Client: The target is the HTH dtxR-type domain-containing protein from Thomasclavelia ramosa.

Target sequence: MIQATNRKYLRYIYQLLLEGKKVRQIDLALSLGYARSSVSIAIKQLKKAGYIDLIKNNITLTERGSMLAQESLKSYQQVYRWILALGFTSYEARLYADKLESDFDQKFIEMLLKDKRLNN

Starting nanobody: EVQLVESGGGVVQPGRSLRLSCAASGFDISIYYMHWVRQAPGKGLEWIGNINYWWETDYNPSLKSLVTISRDDSTNTLYLQMNSLRAEDTAIYYCARLALRPITSGGDERDYWGKGTLVTVSS

Predicted starting complex, target first:
Amino acid sequence: MIQATNRKYLRYIYQLLLEGKKVRQIDLALSLGYARSSVSIAIKQLKKAGYIDLIKNNITLTERGSMLAQESLKSYQQVYRWILALGFTSYEARLYADKLESDFDQKFIEMLLKDKRLNN
Amino acid sequence: EVQLVESGGGVVQPGRSLRLSCAASGFDISIYYMHWVRQAPGKGLEWIGNINYWWETDYNPSLKSLVTISRDDSTNTLYLQMNSLRAEDTAIYYCARLALRPITSGGDERDYWGKGTLVTVSS
Repeated sequence: MIQATNRKYLRYIYQLLLEGKKVRQIDLALSLGYARSSVSIAIKQLKKAGYIDLIKNNITLTERGSMLAQESLKSYQQVYRWILALGFTSYEARLYADKLESDFDQKFIEMLLKDKRLNN
Repeated sequence: EVQLVESGGGVVQPGRSLRLSCAASGFDISIYYMHWVRQAPGKGLEWIGNINYWWETDYNPSLKSLVTISRDDSTNTLYLQMNSLRAEDTAIYYCARLALRPITSGGDERDYWGKGTLVTVSS
């Protein structure tokens, strides 16, 4: 749960940066739909853990943070495609994949995606 | 090592369609914005469009009705479908991974371009 939550923050930061946007805490809070106080706490934890840097209130990823964000995005896309294959709409698949990748650890997601019964 | 290799260019008659490919290696195209850009003889670069990690596309408004960008994540390949080709579509076509903003604190992201593939639209 804690690790999955950290991946979601990093993934959203990566996505915003890829779109060419500056990322302040307020921008991240709006993108996630989270309270600013919750984002502030998470950002302090992520910086202490060495996943992000702050430059005049702008958030960037460290190399380590970028690696985790990219892994999270790849996992998200795999879950999304799997949910589409189950017959859900693109909207539902984006929503469900975001929840699954955000709320479960990486190992659980990897094991789920490798299950042959689910890939038929 | 990041590499982009375009293919599928050649001589084609006006009114026909053509699909270009861009084989990527050294990175996963599915987690980046990937771009197509062209350069007609004696002209500057013209942005065609891009595709993002959500499979959403954005196009140059002047070309939107004539082109479609797609990708195949299993082969790490980007595609450009062009329809109703005209003589003015004669150009070298490039795929690119463009850095819009630094991702990491080091700020050492760079643009990567293929060598291009020539499309000649001629009677």

Consultant: The structures and binding effects discussed here all come from computation, not measurement.

Client: Numbering each chain sequentially, the first step is Y53S in the binder's CDR2. What happens?

Consultant: It is predicted to be damaging. Tyr53 lies against the target's Gln15, Leu18 and Leu73, hydrogen bonds to Glu19, and bonds to Gln77 through its backbone. The serine variant cannot be placed reliably, perhaps because so small a side chain cannot span that patch.

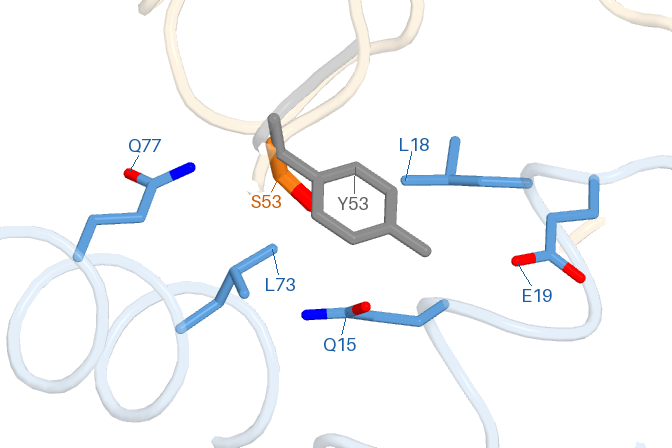
Y53S, with the old side chain gray, the new one orange, and target residues including Gln15, Leu18 and Glu19 blue. These views use one predicted model apiece and draw its polar contacts as dashes; the description keeps to bonds found in a majority of the models.

Client: What about Y53G/L100H, which also changes CDR3?

Consultant: This variant is predicted to bind more weakly, and its position on the target is uncertain. Glycine removes the same ring, while binder Leu100 only grazes the target's Leu18, Glu19 and Gly20. Losing tyrosine is the likelier cause, but the two mutations are not separated.

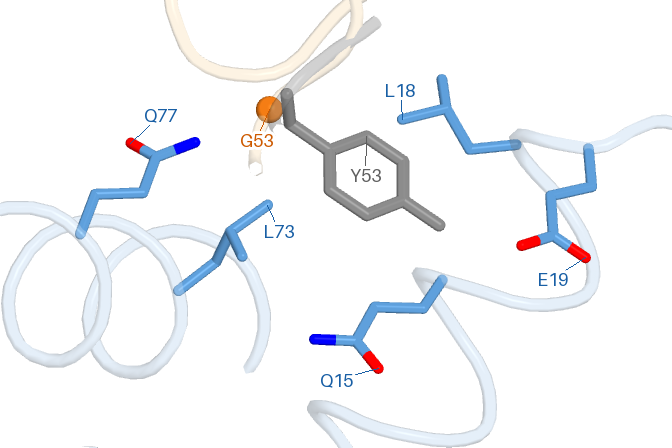
Y53G beside target Gln15, Leu18, Glu19 and Leu73.

Client: And S30A/L100Y?

Consultant: The predicted effect is negative. Ser30 in CDR1 hydrogen bonds to target Gln77 through both backbone and side chain, and alanine lacks the hydroxyl. Tyrosine adds bulk at position 100. With no dependable model of the complex, either could be responsible.

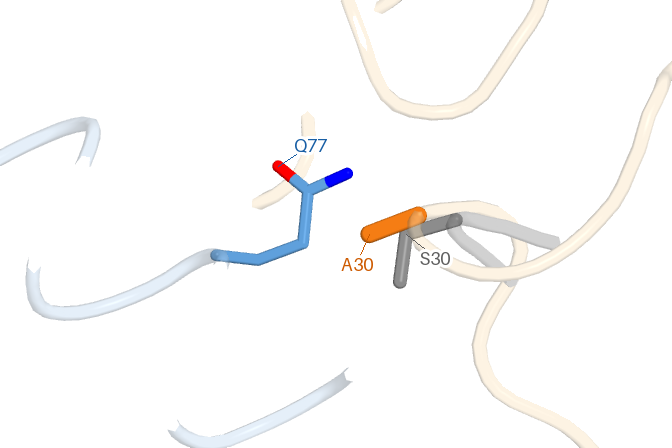
S30A beside target Gln77.

Client: How does R101K in CDR3 fare?

Consultant: It is expected to be a weaker binder. Arg101 rests along the target's Gly20, Lys21 and Lys22 and hydrogen bonds to the Gly20 backbone. Lysine keeps the charge but yields no clear binding geometry, suggesting that arginine's flat, hydrogen-bonding tip matters.

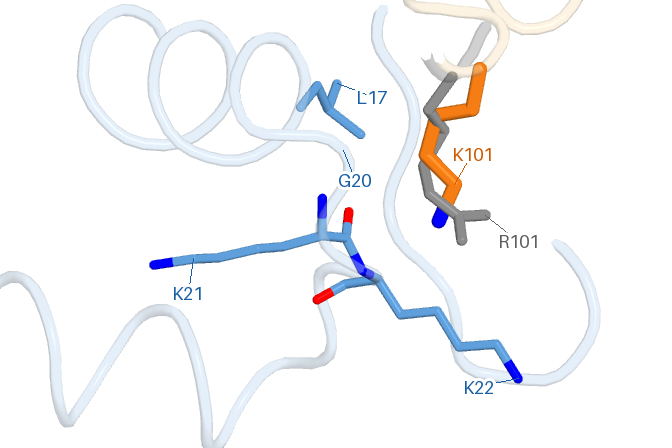
R101K near target Gly20, Lys21 and Lys22.

Client: What does W54L do in CDR2?

Consultant: It is predicted to bind much more tightly, and becomes the current lead. Trp54 touches the target's Tyr76 and Arg94; leucine keeps both and adds Tyr80, so a smaller, branched hydrophobe may fit this helical surface better. Elsewhere, binder Leu100 gains contact with target Gly20, and binder Arg101 with target Leu17. Binder Asp28 stops packing against target Lys74, and binder Ser30 loses its side-chain bond to target Gln77.

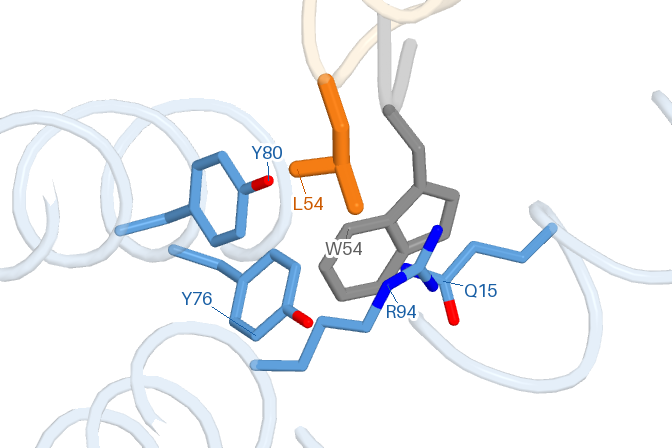
W54L among target Tyr76, Tyr80 and Arg94.

Client: Starting from that lead, what about I31E in CDR1?

Consultant: It is predicted to be severely damaging. Ile31 nestles against the target's Gln70, Leu73 and Lys74, with a backbone hydrogen bond to Tyr14. No trustworthy placement emerges for the variant; burying a charge where a nonpolar group sat is probably costly.

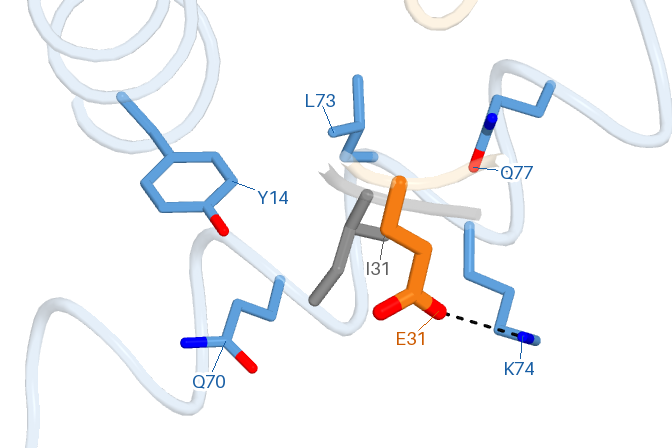
I31E near target Tyr14, Gln70, Leu73 and Lys74.

Client: And Y33W, in the same loop?

Consultant: The predicted effect is negative. Tryptophan touches the target's Leu18 and Glu19 as tyrosine does, but binder Tyr53 loses contact with that leucine. The larger ring may crowd its neighbor.

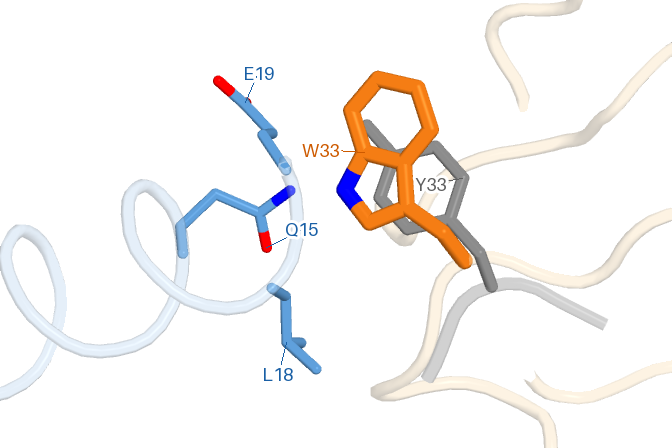
Y33W beside target Gln15, Leu18 and Glu19.

Client: What happens with R101L?

Consultant: This is expected to be a far weaker binder. In the current lead, Arg101 contacts the target's Leu17, Gly20, Lys21 and Lys22, and hydrogen bonds to the backbones of Gly20 and Lys21. A leucine side chain cannot make those bonds, a plausible explanation, although the variant's placement is uncertain.

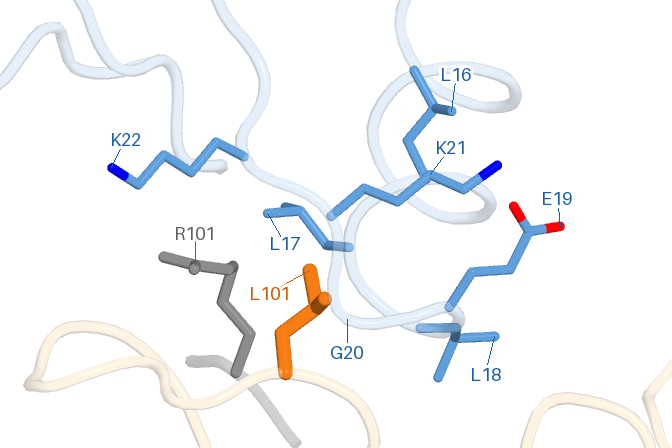
R101L laid onto the earlier design's pose, near target Leu17, Gly20, Lys21 and Lys22.

Client: How about L100Q?

Consultant: It is predicted to be tolerated, with essentially no change, so the current lead stays. Leu100 rests on target Gly20, whereas glutamine only brushes Glu19 and Gly20. That packing seems to contribute little.

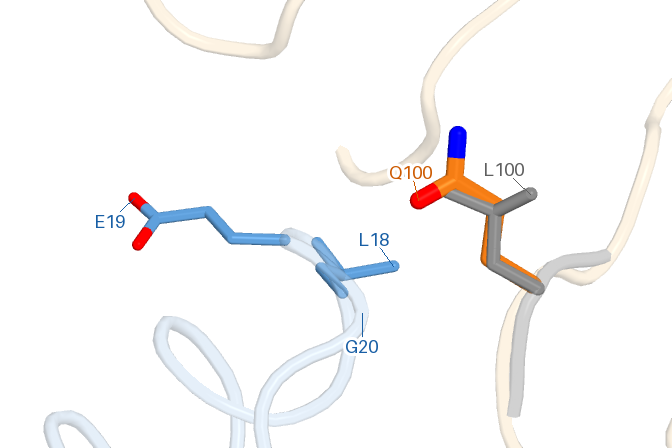
L100Q near target Leu18, Glu19 and Gly20.

Client: And W55Y in CDR2?

Consultant: The variant is predicted to bind more weakly. Trp55 covers the target's Gln77, Tyr80 and Arg81. Tyrosine keeps only Arg81, adding a hydrogen bond to it, and binder Asp73 gains a salt bridge to the same arginine. These polar gains apparently cannot replace the broad ring's coverage.

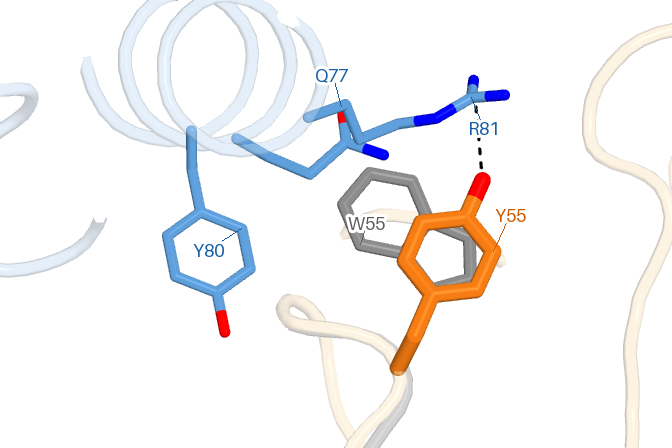
W55Y beside target Gln77, Tyr80 and Arg81.

Client: What does R101Y/T104F do in CDR3?

Consultant: The pair is predicted to be damaging. Tyr101 still lies along the target's Gly20, Lys21 and Lys22, but the bonds to their backbone disappear, and both it and binder Ile103 lose target Leu17. Phe104 settles against the target's Leu61, Thr62 and Ser66, which threonine only skims. Losing arginine may outweigh that gain, though neither mutation is isolated.

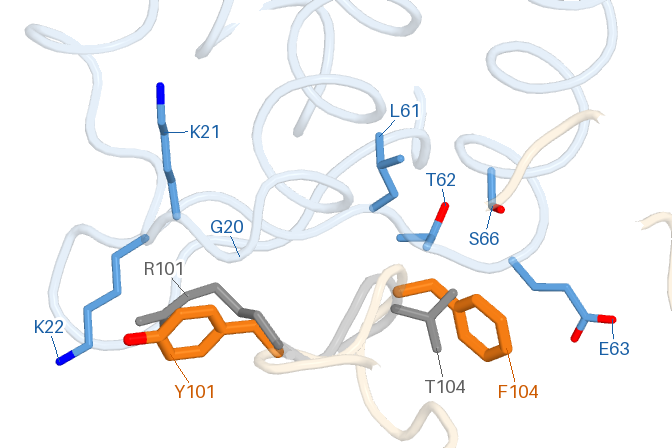
R101Y/T104F with target residues including Gly20, Lys21, Leu61 and Thr62.

Client: What about L54Q?

Consultant: The predicted effect is strongly negative. Glutamine keeps the target's Tyr76 and Arg94 and hydrogen bonds to Tyr76, but loses Tyr80. Binder Asp28 and Ser30 regain their earlier contacts, while binder Arg101 leaves target Leu17. The pattern resembles that with Trp54, suggesting that nonpolar packing that reaches Tyr80 is what counts.

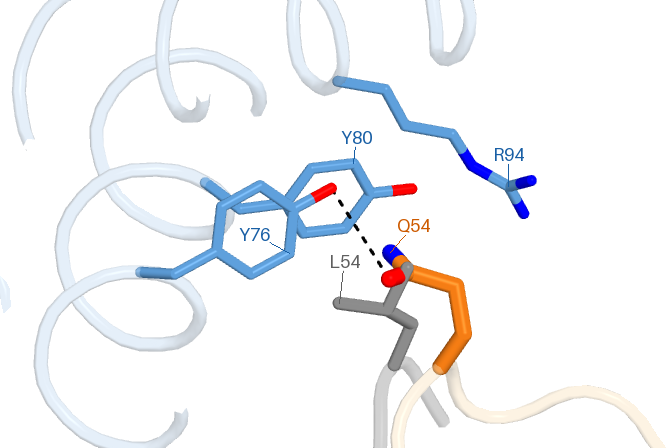
L54Q among target Tyr76, Tyr80 and Arg94.

Client: And S105T in CDR3?

Consultant: Predicted binding is about the same, and the mutation is not kept. Like serine, threonine contacts and hydrogen bonds to target Asp53 and pairs backbones with target Leu61. Its extra bond to target Thr60 brings no evident benefit.

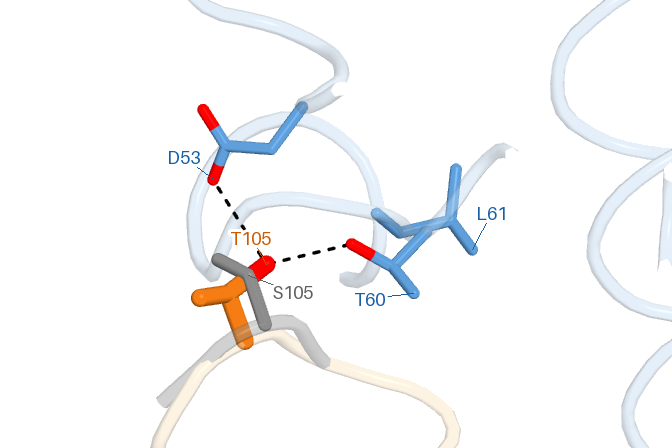
S105T beside target Asp53, Thr60 and Leu61.

Client: How does L100K fare?

Consultant: It is predicted to be advantageous, and joins W54L in the current lead. Both side chains rest on target Gly20, so the contacts do not explain the gain. Attraction to nearby target Glu19 is possible, but no salt bridge appears.

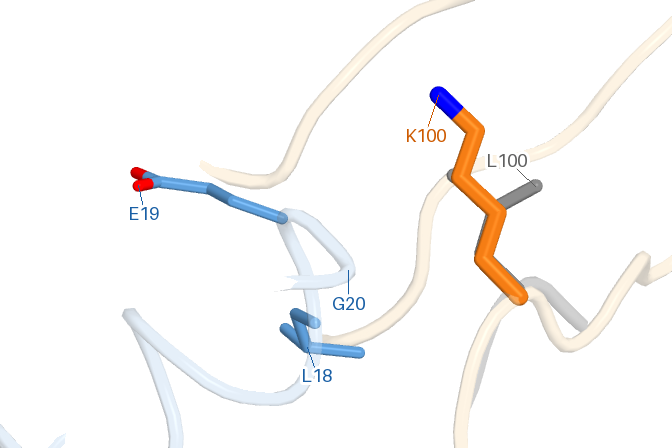
L100K near target Leu18, Glu19 and Gly20.

Client: What about T104V?

Consultant: The predicted effect is neutral, so the current lead keeps Thr104. Both similarly sized side chains only skim the target around Leu61, Thr62 and Ser66, which suggests the hydroxyl matters little.

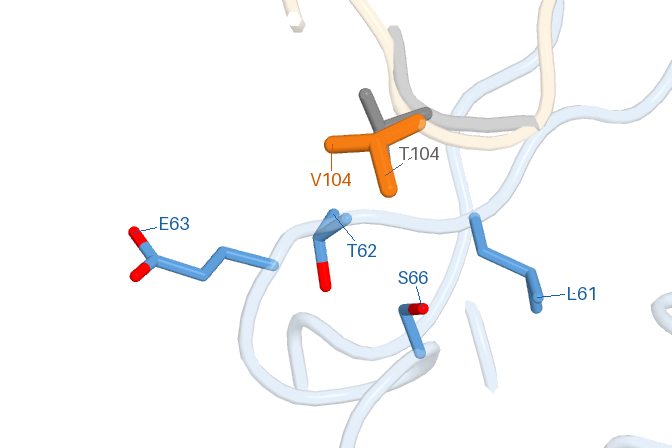
T104V near target Leu61, Thr62, Glu63 and Ser66.

Client: And the step combining CDR1 and CDR3 mutations, I31V/A99L?

Consultant: It is expected to give a stronger binder, and both mutations are kept. Val31 preserves isoleucine's contacts. Ala99 has no stable contact, whereas Leu99 reaches the target's Leu18 and Gly20. Binder Tyr32 now touches target Leu18 and hydrogen bonds to target Gln70, and binder Lys100 pairs backbones with Leu18. In exchange, binder Tyr33 leaves target Glu19, and target Gly20 loses its packing with Lys100 and its bond from Arg101. Fuller coverage of Leu18 may explain the gain, but neither mutation can be credited alone.

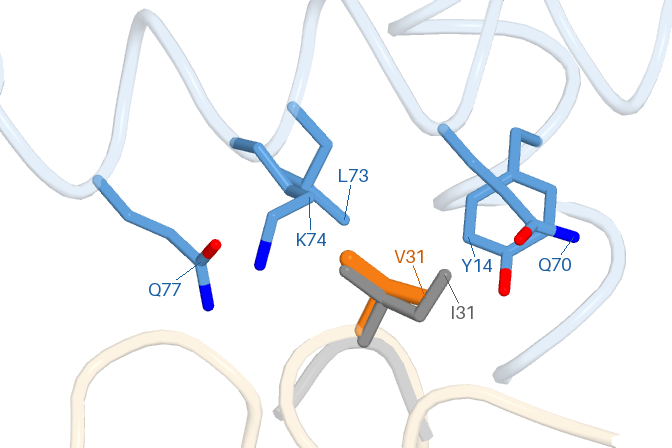
I31V near target Tyr14, Gln70, Leu73 and Lys74.

Client: Which design comes out best overall?

Consultant: The one carrying I31V/W54L/A99L/L100K. It is predicted to bind much more tightly than the start, with a confidently modelled interface.

Its sequence is: EVQLVESGGGVVQPGRSLRLSCAASGFDISVYYMHWVRQAPGKGLEWIGNINYLWETDYNPSLKSLVTISRDDSTNTLYLQMNSLRAEDTAIYYCARLLKRPITSGGDERDYWGKGTLVTVSS

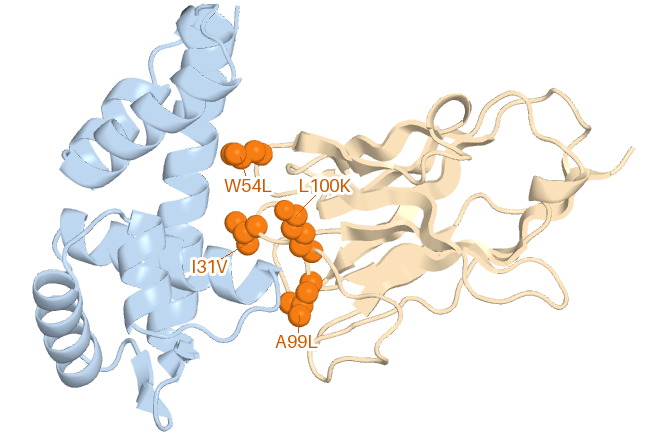
The whole final complex, with the target pale blue, the binder pale orange and the mutated side chains as orange spheres.

Client: So what does this target want from a binder?

Consultant: The predictions favor well-fitted nonpolar and aromatic side chains against its helices. In CDR2, that means Tyr53 across target Gln15, Leu18 and Leu73, Leu54 against target Tyr76 and Tyr80, and Trp55 over target Gln77 and Arg81. They also favor a branched hydrophobe at binder position 31, with valine and Leu99 doing well together, and tyrosine over tryptophan at 33.

Around target Gly20, they prefer arginine at binder position 101 and lysine at 100. Binder positions 104 and 105 accept conservative swaps. The changes to avoid, on these predictions, are a negative charge at 31, glutamine or bulky tryptophan at 54, smaller side chains at 53 or 55, and replacing Arg101. A new hydrogen bond is a poor trade here when it costs packing.